# Editing a nanobody against a dynein light chain

The target is a dynein light chain from Cyclophyllidea, possibly a single domain of it.

Target sequence: MSLQKLKIDCEEGLLDTAIEAARKALSQSDSNRSRASYVRRVMDEKYGQAWCCVVGRDFGSELPYLPNHFAFFTVDNVSFLVCKSSENVIT

Starting nanobody, numbered sequentially along the chain: QVQLQESGGGLVQAGGSLRLSCAVSGITVSSFNTYWYRQAPGKQRELVAIIFKDGATMYADSAKGRFTISRDNTKNTVYLQMDNLKPEDTAVYYCNARRGGDSYWGQGTQVTVSS

Co-folded model of the target and the binder:
Amino acid sequence: MSLQKLKIDCEEGLLDTAIEAARKALSQSDSNRSRASYVRRVMDEKYGQAWCCVVGRDFGSELPYLPNHFAFFTVDNVSFLVCKSSENVIT
Amino acid sequence: QVQLQESGGGLVQAGGSLRLSCAVSGITVSSFNTYWYRQAPGKQRELVAIIFKDGATMYADSAKGRFTISRDNTKNTVYLQMDNLKPEDTAVYYCNARRGGDSYWGQGTQVTVSS
């Protein structure tokens, strides 16, 4: 598998988790929606809600995110944008 | 005490090969994800290769097809086989073992590729 980092604003341990989740998502499904859902759940479980994940090959994005909680990278021509937009859920 | 010790660097002509070793003590290397990084003078440290706990591997684009990361669990050692070396591969190479919040670094080994 080949990795390209496009924009990283996170600690290395968080990036490692995101990359590992992306690798597993690619092996489990051909659906980008399912891949995004898997990665999001992994990040929510390990680092607390609320994470976002976008998976695709050709997209533009503009997302607010919490500092030090953003990873945008490509694994074998599939791009993963992973970020945390809020520390809290609405009660 | 956790220690990572890189070895196997040196001077090699372009097109040549080197095998780096990261000998690990104080932890079981197969319980960690292990990384090879490199840093050339005046440049930021960059990822070269990963071997995950489950044995899967991943490479930076610059390394894919030329470098191979592997692990020997009986020797508690991680390797980087580097083939078809280019002058651009000249750097200090570091191994790093990470698991959750734990991160351990070696001191590095110099690789110099002459034209």

All structures and binding effects here were computed, and none was measured.

## 1. Candidate Y35D

In the binder's CDR1, Tyr35 hydrogen-bonded to and packed against the target's helical Asp16. Variant Y35D gave a large loss in predicted affinity. No reliable pose emerged. Aspartate probably sacrificed the ring's contact while bringing negative charge near an acid, at least in this starting background.

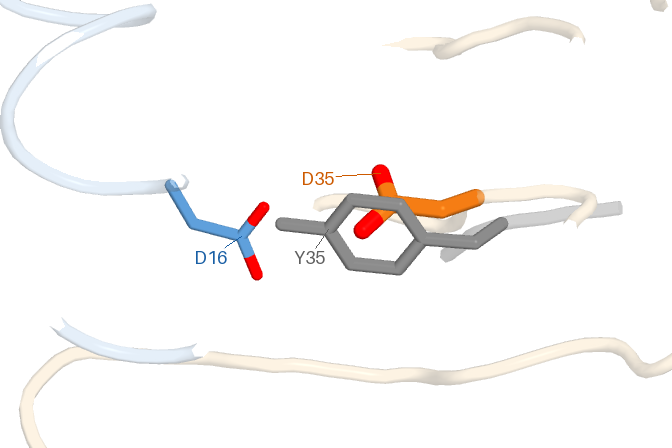
Y35D beside Asp16, with the old side chain gray, the new one orange and target residues blue. In every panel, a dashed line is a polar contact in that particular model; the text goes by what most predictions agree on, which may be fewer bonds.

## 2. Candidate Y35F, D54G, T57I

Besides Tyr35, these edits replaced two CDR2 residues: Asp54, salt-bridged to the target's Arg23, and Thr57, which grazed its Met1. Predicted affinity declined steeply from the running best. The complex could not be modelled confidently. Phenylalanine lacks tyrosine's hydroxyl and glycine cannot form a salt bridge, so two polar links were probably lost together.

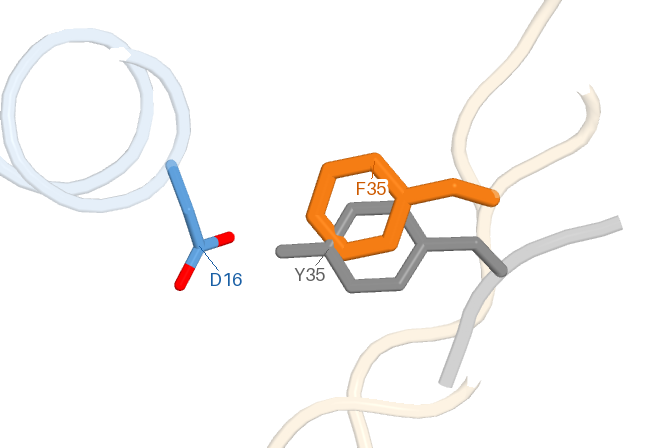
Y35F beside the target's Asp16.

## 3. Candidate Y35R, D54S

The binder's Tyr35 and Asp54 had engaged the target's Asp16 and Arg23, respectively. With both edits present, the binder's hold was expected to loosen greatly. The pose was uncertain. Arginine might seem a natural partner for Asp16, but it may have fitted poorly here, or serine's inability to balance Arg23 may have outweighed any benefit.

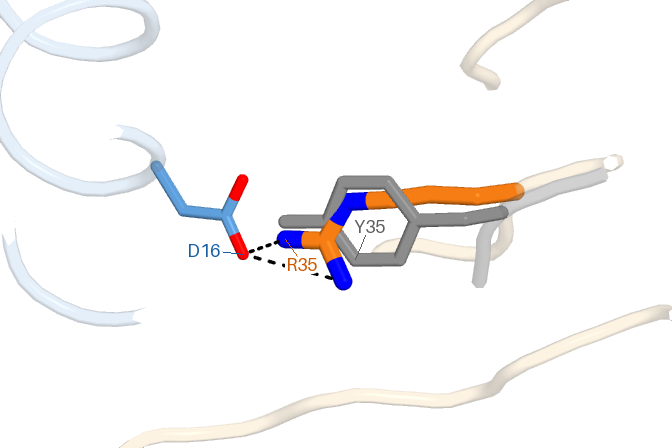
Y35R beside the target's Asp16.

## 4. Candidate F52H, D54E, Y59V

In CDR2, Phe52 lay against the target's Glu20 and Arg23, Asp54 paired with Arg23, and Tyr59 made backbone hydrogen bonds with its Met1 and Leu3. The edits left the modelled hold far looser than the running best's. No dependable pose was found. A more polar ring, a longer acid or a branched side chain could each have disturbed the fit.

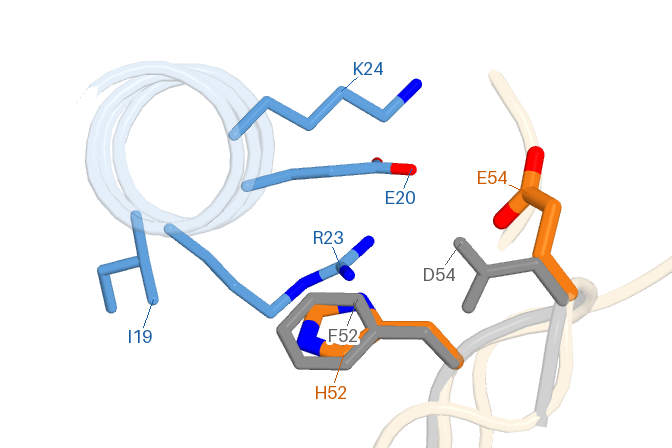
F52H and D54E laid onto the earlier design's pose, with the target's Ile19, Glu20, Arg23 and Lys24.

## 5. Candidate N33R, G100D, D102L

Asn33 in CDR1 only brushed the target's Glu20, while Gly100 and Asp102 in CDR3 had no stable contacts. Applied to the running best, the edits favored predicted binding, and all three were carried forward.

Arg33 formed salt bridges with the target's Asp16 and Glu20, Asp100 formed one with its Lys46, and Leu102 made no lasting contact. Acids one helical turn apart suit a long, positive side chain. Charge pairing probably helped, though this candidate could not apportion the credit.

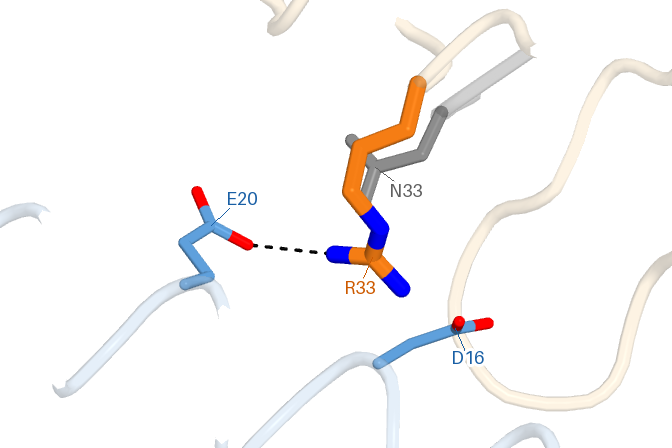
N33R beside the target's Asp16 and Glu20.

## 6. Candidate Y59W, D100Y

The binder's Tyr59 bonded through its backbone to the target's first strand, and Asp100 paired with the target's Lys46. This variant showed a loss in predicted affinity.

Trp59 kept the backbone bonds and packed against the target's Met1 and Ser2, while Tyr100 rested on Lys46. The binder's Thr57 gained a backbone bond to Met1, but its framework Lys64 lost contact with the target's Ser2 and Asp76. The added contacts apparently did not repay two lost salt bridges.

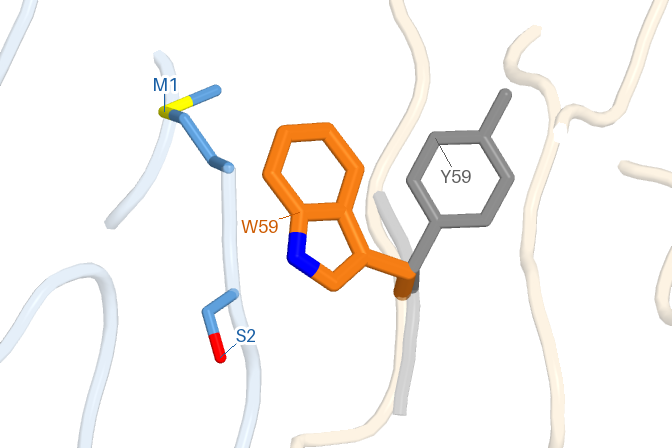
Y59W beside the target's Met1 and Ser2.

## 7. Candidate K53R, A56G

In CDR2, Lys53 had no persistent target contact, and Ala56 packed against the target's Arg23. Predicted affinity improved over the running best, so both edits were kept.

Arg53 likewise made no stable contact, and Gly56 only skimmed Arg23. The contacts do not explain the gain, although glycine may have let the loop turn more comfortably.

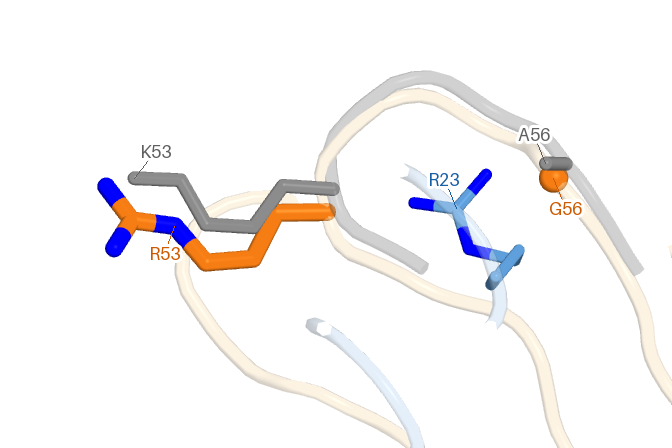
A56G and K53R, with the target's Arg23.

## 8. Candidate D54K, Y59P, R98Y

The binder's Asp54 paired with the target's Arg23, and Tyr59 bonded to its first strand. Arg98 in CDR3 packed on the target's Glu12 and salt-bridged both Glu12 and Asp16. With these edits, the hold was predicted to loosen drastically.

No trustworthy pose resulted. Each edit was a plausible cause: lysine would repel Arg23, proline has no backbone NH to donate, and tyrosine cannot balance two acids.

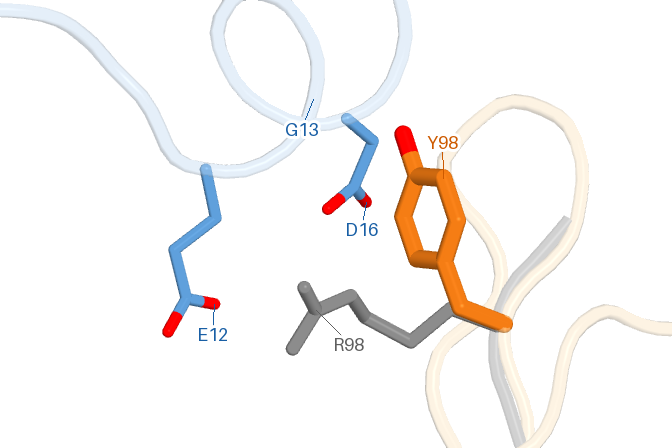
R98Y laid onto the earlier design's pose, with the target's Glu12, Gly13 and Asp16.

## 9. Candidate Y35E

The binder's Tyr35 still hydrogen-bonded to the target's Asp16. Y35E left the computed hold much looser than the running best's. Glu35 placed its negative charge close to Asp16, and the binder's Arg33 gained a hydrogen bond to that residue's backbone. Glutamate was apparently long enough to bring the two acids into conflict.

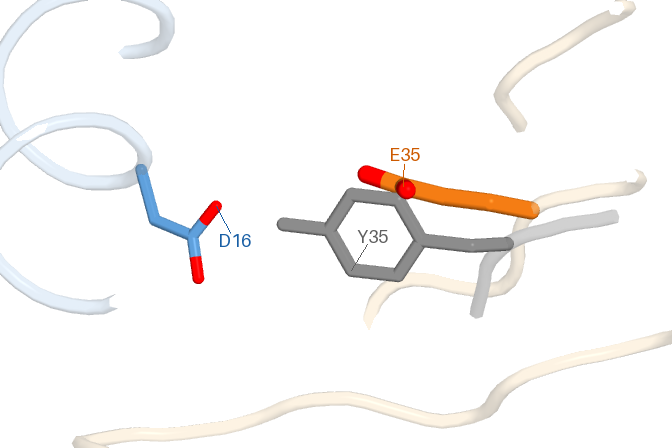
Y35E beside the target's Asp16.

## 10. Candidate R33K, Y35L, F52M

The binder's Arg33 packed on the target's Asp16 and paired with both Asp16 and Glu20. Tyr35 bonded to Asp16, and Phe52 covered the target's Glu20 and Arg23. Applied to the running best, these edits strongly disfavored predicted binding.

The binder could not be placed confidently. Keeping positive charge at 33 and nonpolar bulk at 35 and 52 was not enough, perhaps because arginine's forked tip or the flat rings mattered.

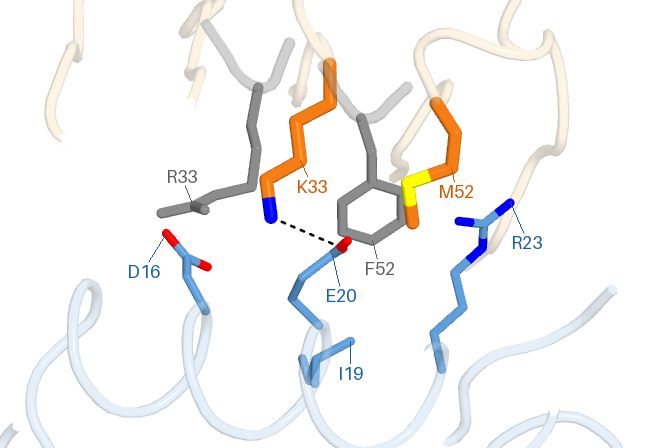
R33K and F52M, with the target's Asp16, Ile19, Glu20 and Arg23.

## 11. Candidate Y35K, F52Q

The binder's Tyr35 bonded to the target's Asp16, and Phe52 lay on its Glu20 and Arg23. The variant brought a large loss in predicted affinity, with no convincing pose. Glutamine probably covered the nonpolar stems of Glu20 and Arg23 less well than a ring, though Lys35 could also have been responsible.

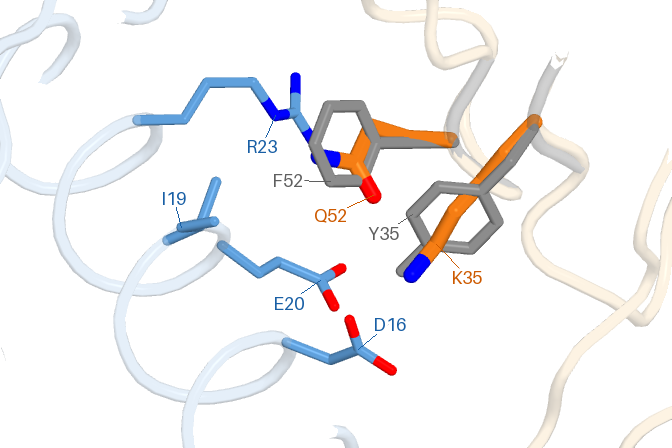
F52Q and Y35K laid onto the earlier design's pose, with the target's Asp16, Ile19, Glu20 and Arg23.

## 12. Candidate R33N, G56A

These edits restored two starting residues, replacing the binder's Arg33, which bridged the target's Asp16 and Glu20, and Gly56, which grazed its Arg23. Predicted affinity fell far below the running best's.

Asn33 made only a hydrogen bond to Glu20, Ala56 hardly touched Arg23, and the binder's Met58 gained packing on the target's Leu3. The missing salt bridges probably explained part of the decline.

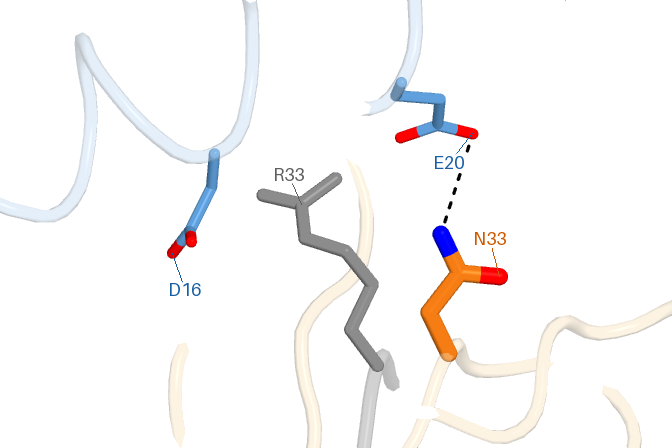
R33N beside the target's Asp16 and Glu20.

## 13. Candidate R33N

Here the binder's Arg33, partner of the target's Asp16 and Glu20, was replaced alone. With R33N present, the hold was expected to loosen.

Asn33 again bonded to Glu20, and the binder's Met58 again packed on the target's Leu3. This isolated a benefit of arginine, probably its charge and reach. The decline was milder than in candidate 12, suggesting that Gly56 also helped.

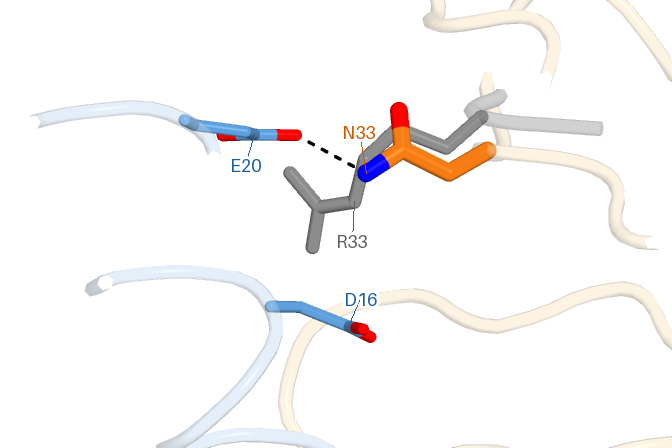
R33N alone, with the target's Asp16 and Glu20.

## 14. Candidate Y35D

The edit from candidate 1 was now made on the current running best, whose Tyr35 hydrogen-bonded to the target's Asp16. Y35D left the modelled hold tighter and was carried forward.

Asp35 had no stable target contact. The binder's Met58 gained packing on the target's Leu3, while Arg33 lost its bridge to the target's Glu20. These contacts do not explain the gain, since the same Met58 packing had appeared in losing candidates. Aspartate, shorter than glutamate, may have stayed clear of Asp16, with the newly present Arg33 offsetting its charge. The same edit thus had opposite predicted effects in two backgrounds.

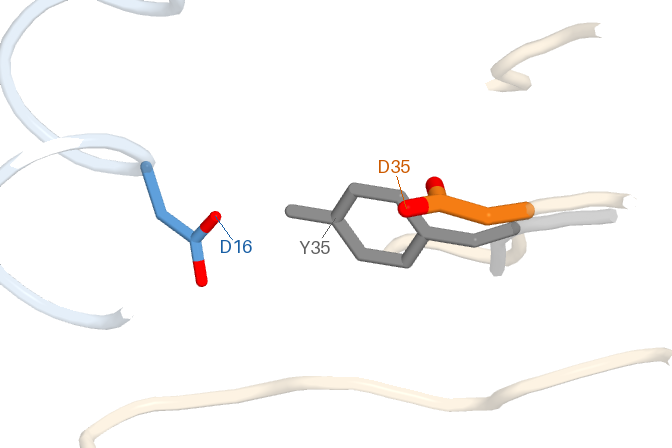
Y35D beside the target's Asp16.

## 15. Candidate R33N

The binder's Arg33 now salt-bridged only the target's Asp16. Applied to this running best, R33N strongly disfavored predicted binding.

Asn33 hydrogen-bonded to the target's Glu20, and the binder's Arg53 gained a salt bridge to that acid. The penalty exceeded that in candidate 13, consistent with Asp35 needing a positive neighbor. Candidate 1 had also combined Asn33 with Asp35 and fared very poorly.

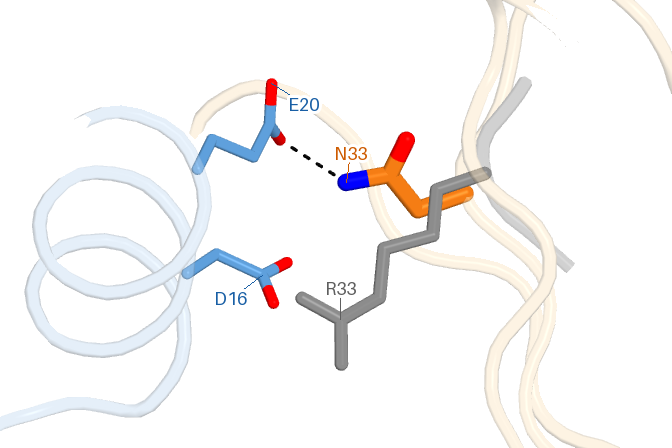
R33N with the target's Asp16 and Glu20.

## 16. Candidate F52V, D54G, Y59L

The binder's Phe52 covered the target's Glu20 and Arg23, Asp54 paired with Arg23, and Tyr59 bonded to its Met1 and Leu3. This variant gave a large loss in predicted affinity and no reliable pose. Valine and glycine probably left Arg23 with neither its ring nor its countercharge, but the edits' separate effects remained unknown.

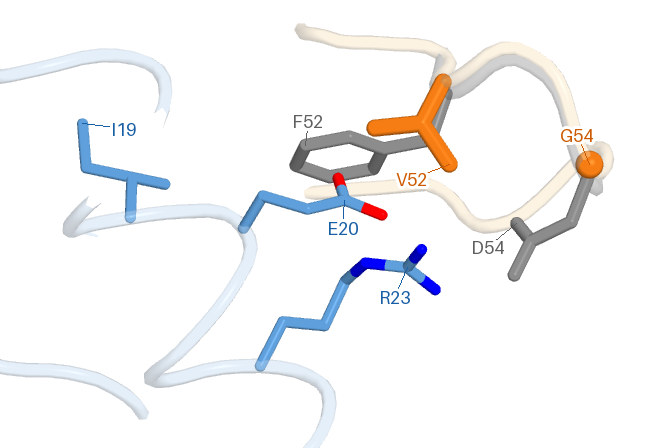
F52V and D54G laid onto the earlier design's pose, with the target's Ile19, Glu20 and Arg23.

## 17. Candidate F32P, R33N, G56A

In the binder, Phe32 of CDR1 had no lasting target contact, Arg33 paired with the target's Asp16, and Gly56 brushed its Arg23. Predicted affinity declined sharply from the running best, and the pose was unresolved. R33N alone had already been very costly in this background, so proline's effect on the loop could not be judged.

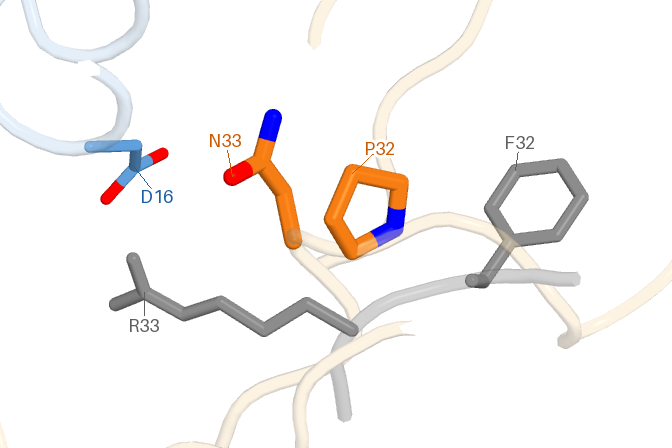
R33N and F32P, with the target's Asp16.

## The overall best and what this target wants

Candidate 14 was the overall best, carrying N33R, Y35D, K53R, A56G, G100D and D102L. Its predicted binding was far better than the starting design's, and its interface was modelled with moderate confidence.

Final sequence: QVQLQESGGGLVQAGGSLRLSCAVSGITVSSFRTDWYRQAPGKQRELVAIIFRDGGTMYADSAKGRFTISRDNTKNTVYLQMDNLKPEDTAVYYCNARRDGLSYWGQGTQVTVSS

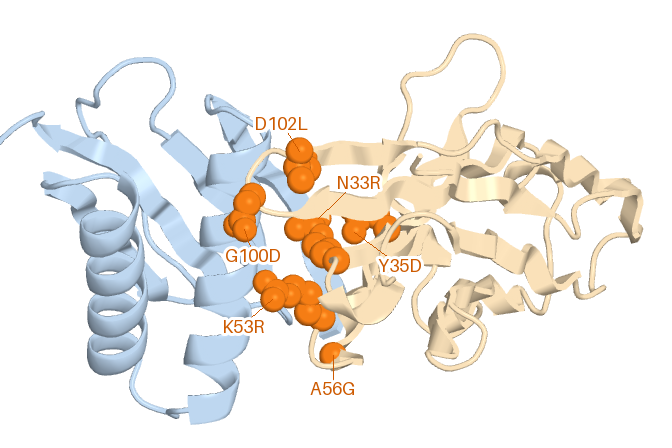
The final complex, with the target pale blue, the binder pale orange and side chains that differ from the start as orange spheres.

The predictions favor positive side chains facing the target's acidic helix: binder Arg33 against Asp16, and binder Arg98 against Glu12 and Asp16. Arg33 has the clearest support, because it was replaced alone. Around the target's Arg23, they favor the binder's aromatic Phe52, acidic Asp54 and probably Gly56, although these positions were only edited in combination.

At the target's first strand, the modelled interface uses the binder's Tyr59 backbone to bond with Met1 and Leu3, and its Asp61 to bond with Ser2. The binder's nonpolar Met58 covers the target's Met1, Leu3, Ile19, Arg23 and Val75, while its Lys64 packs on Met1 and Ser2 and pairs with Asp76. Met58, Asp61 and Lys64 were never edited, and the binder's Asp100 bridge to the target's Lys46 did not persist in the final model.

The predictions disfavor glutamate at binder position 35, aspartate there without Arg33, and combinations that strip away the ring or acid beside the target's Arg23.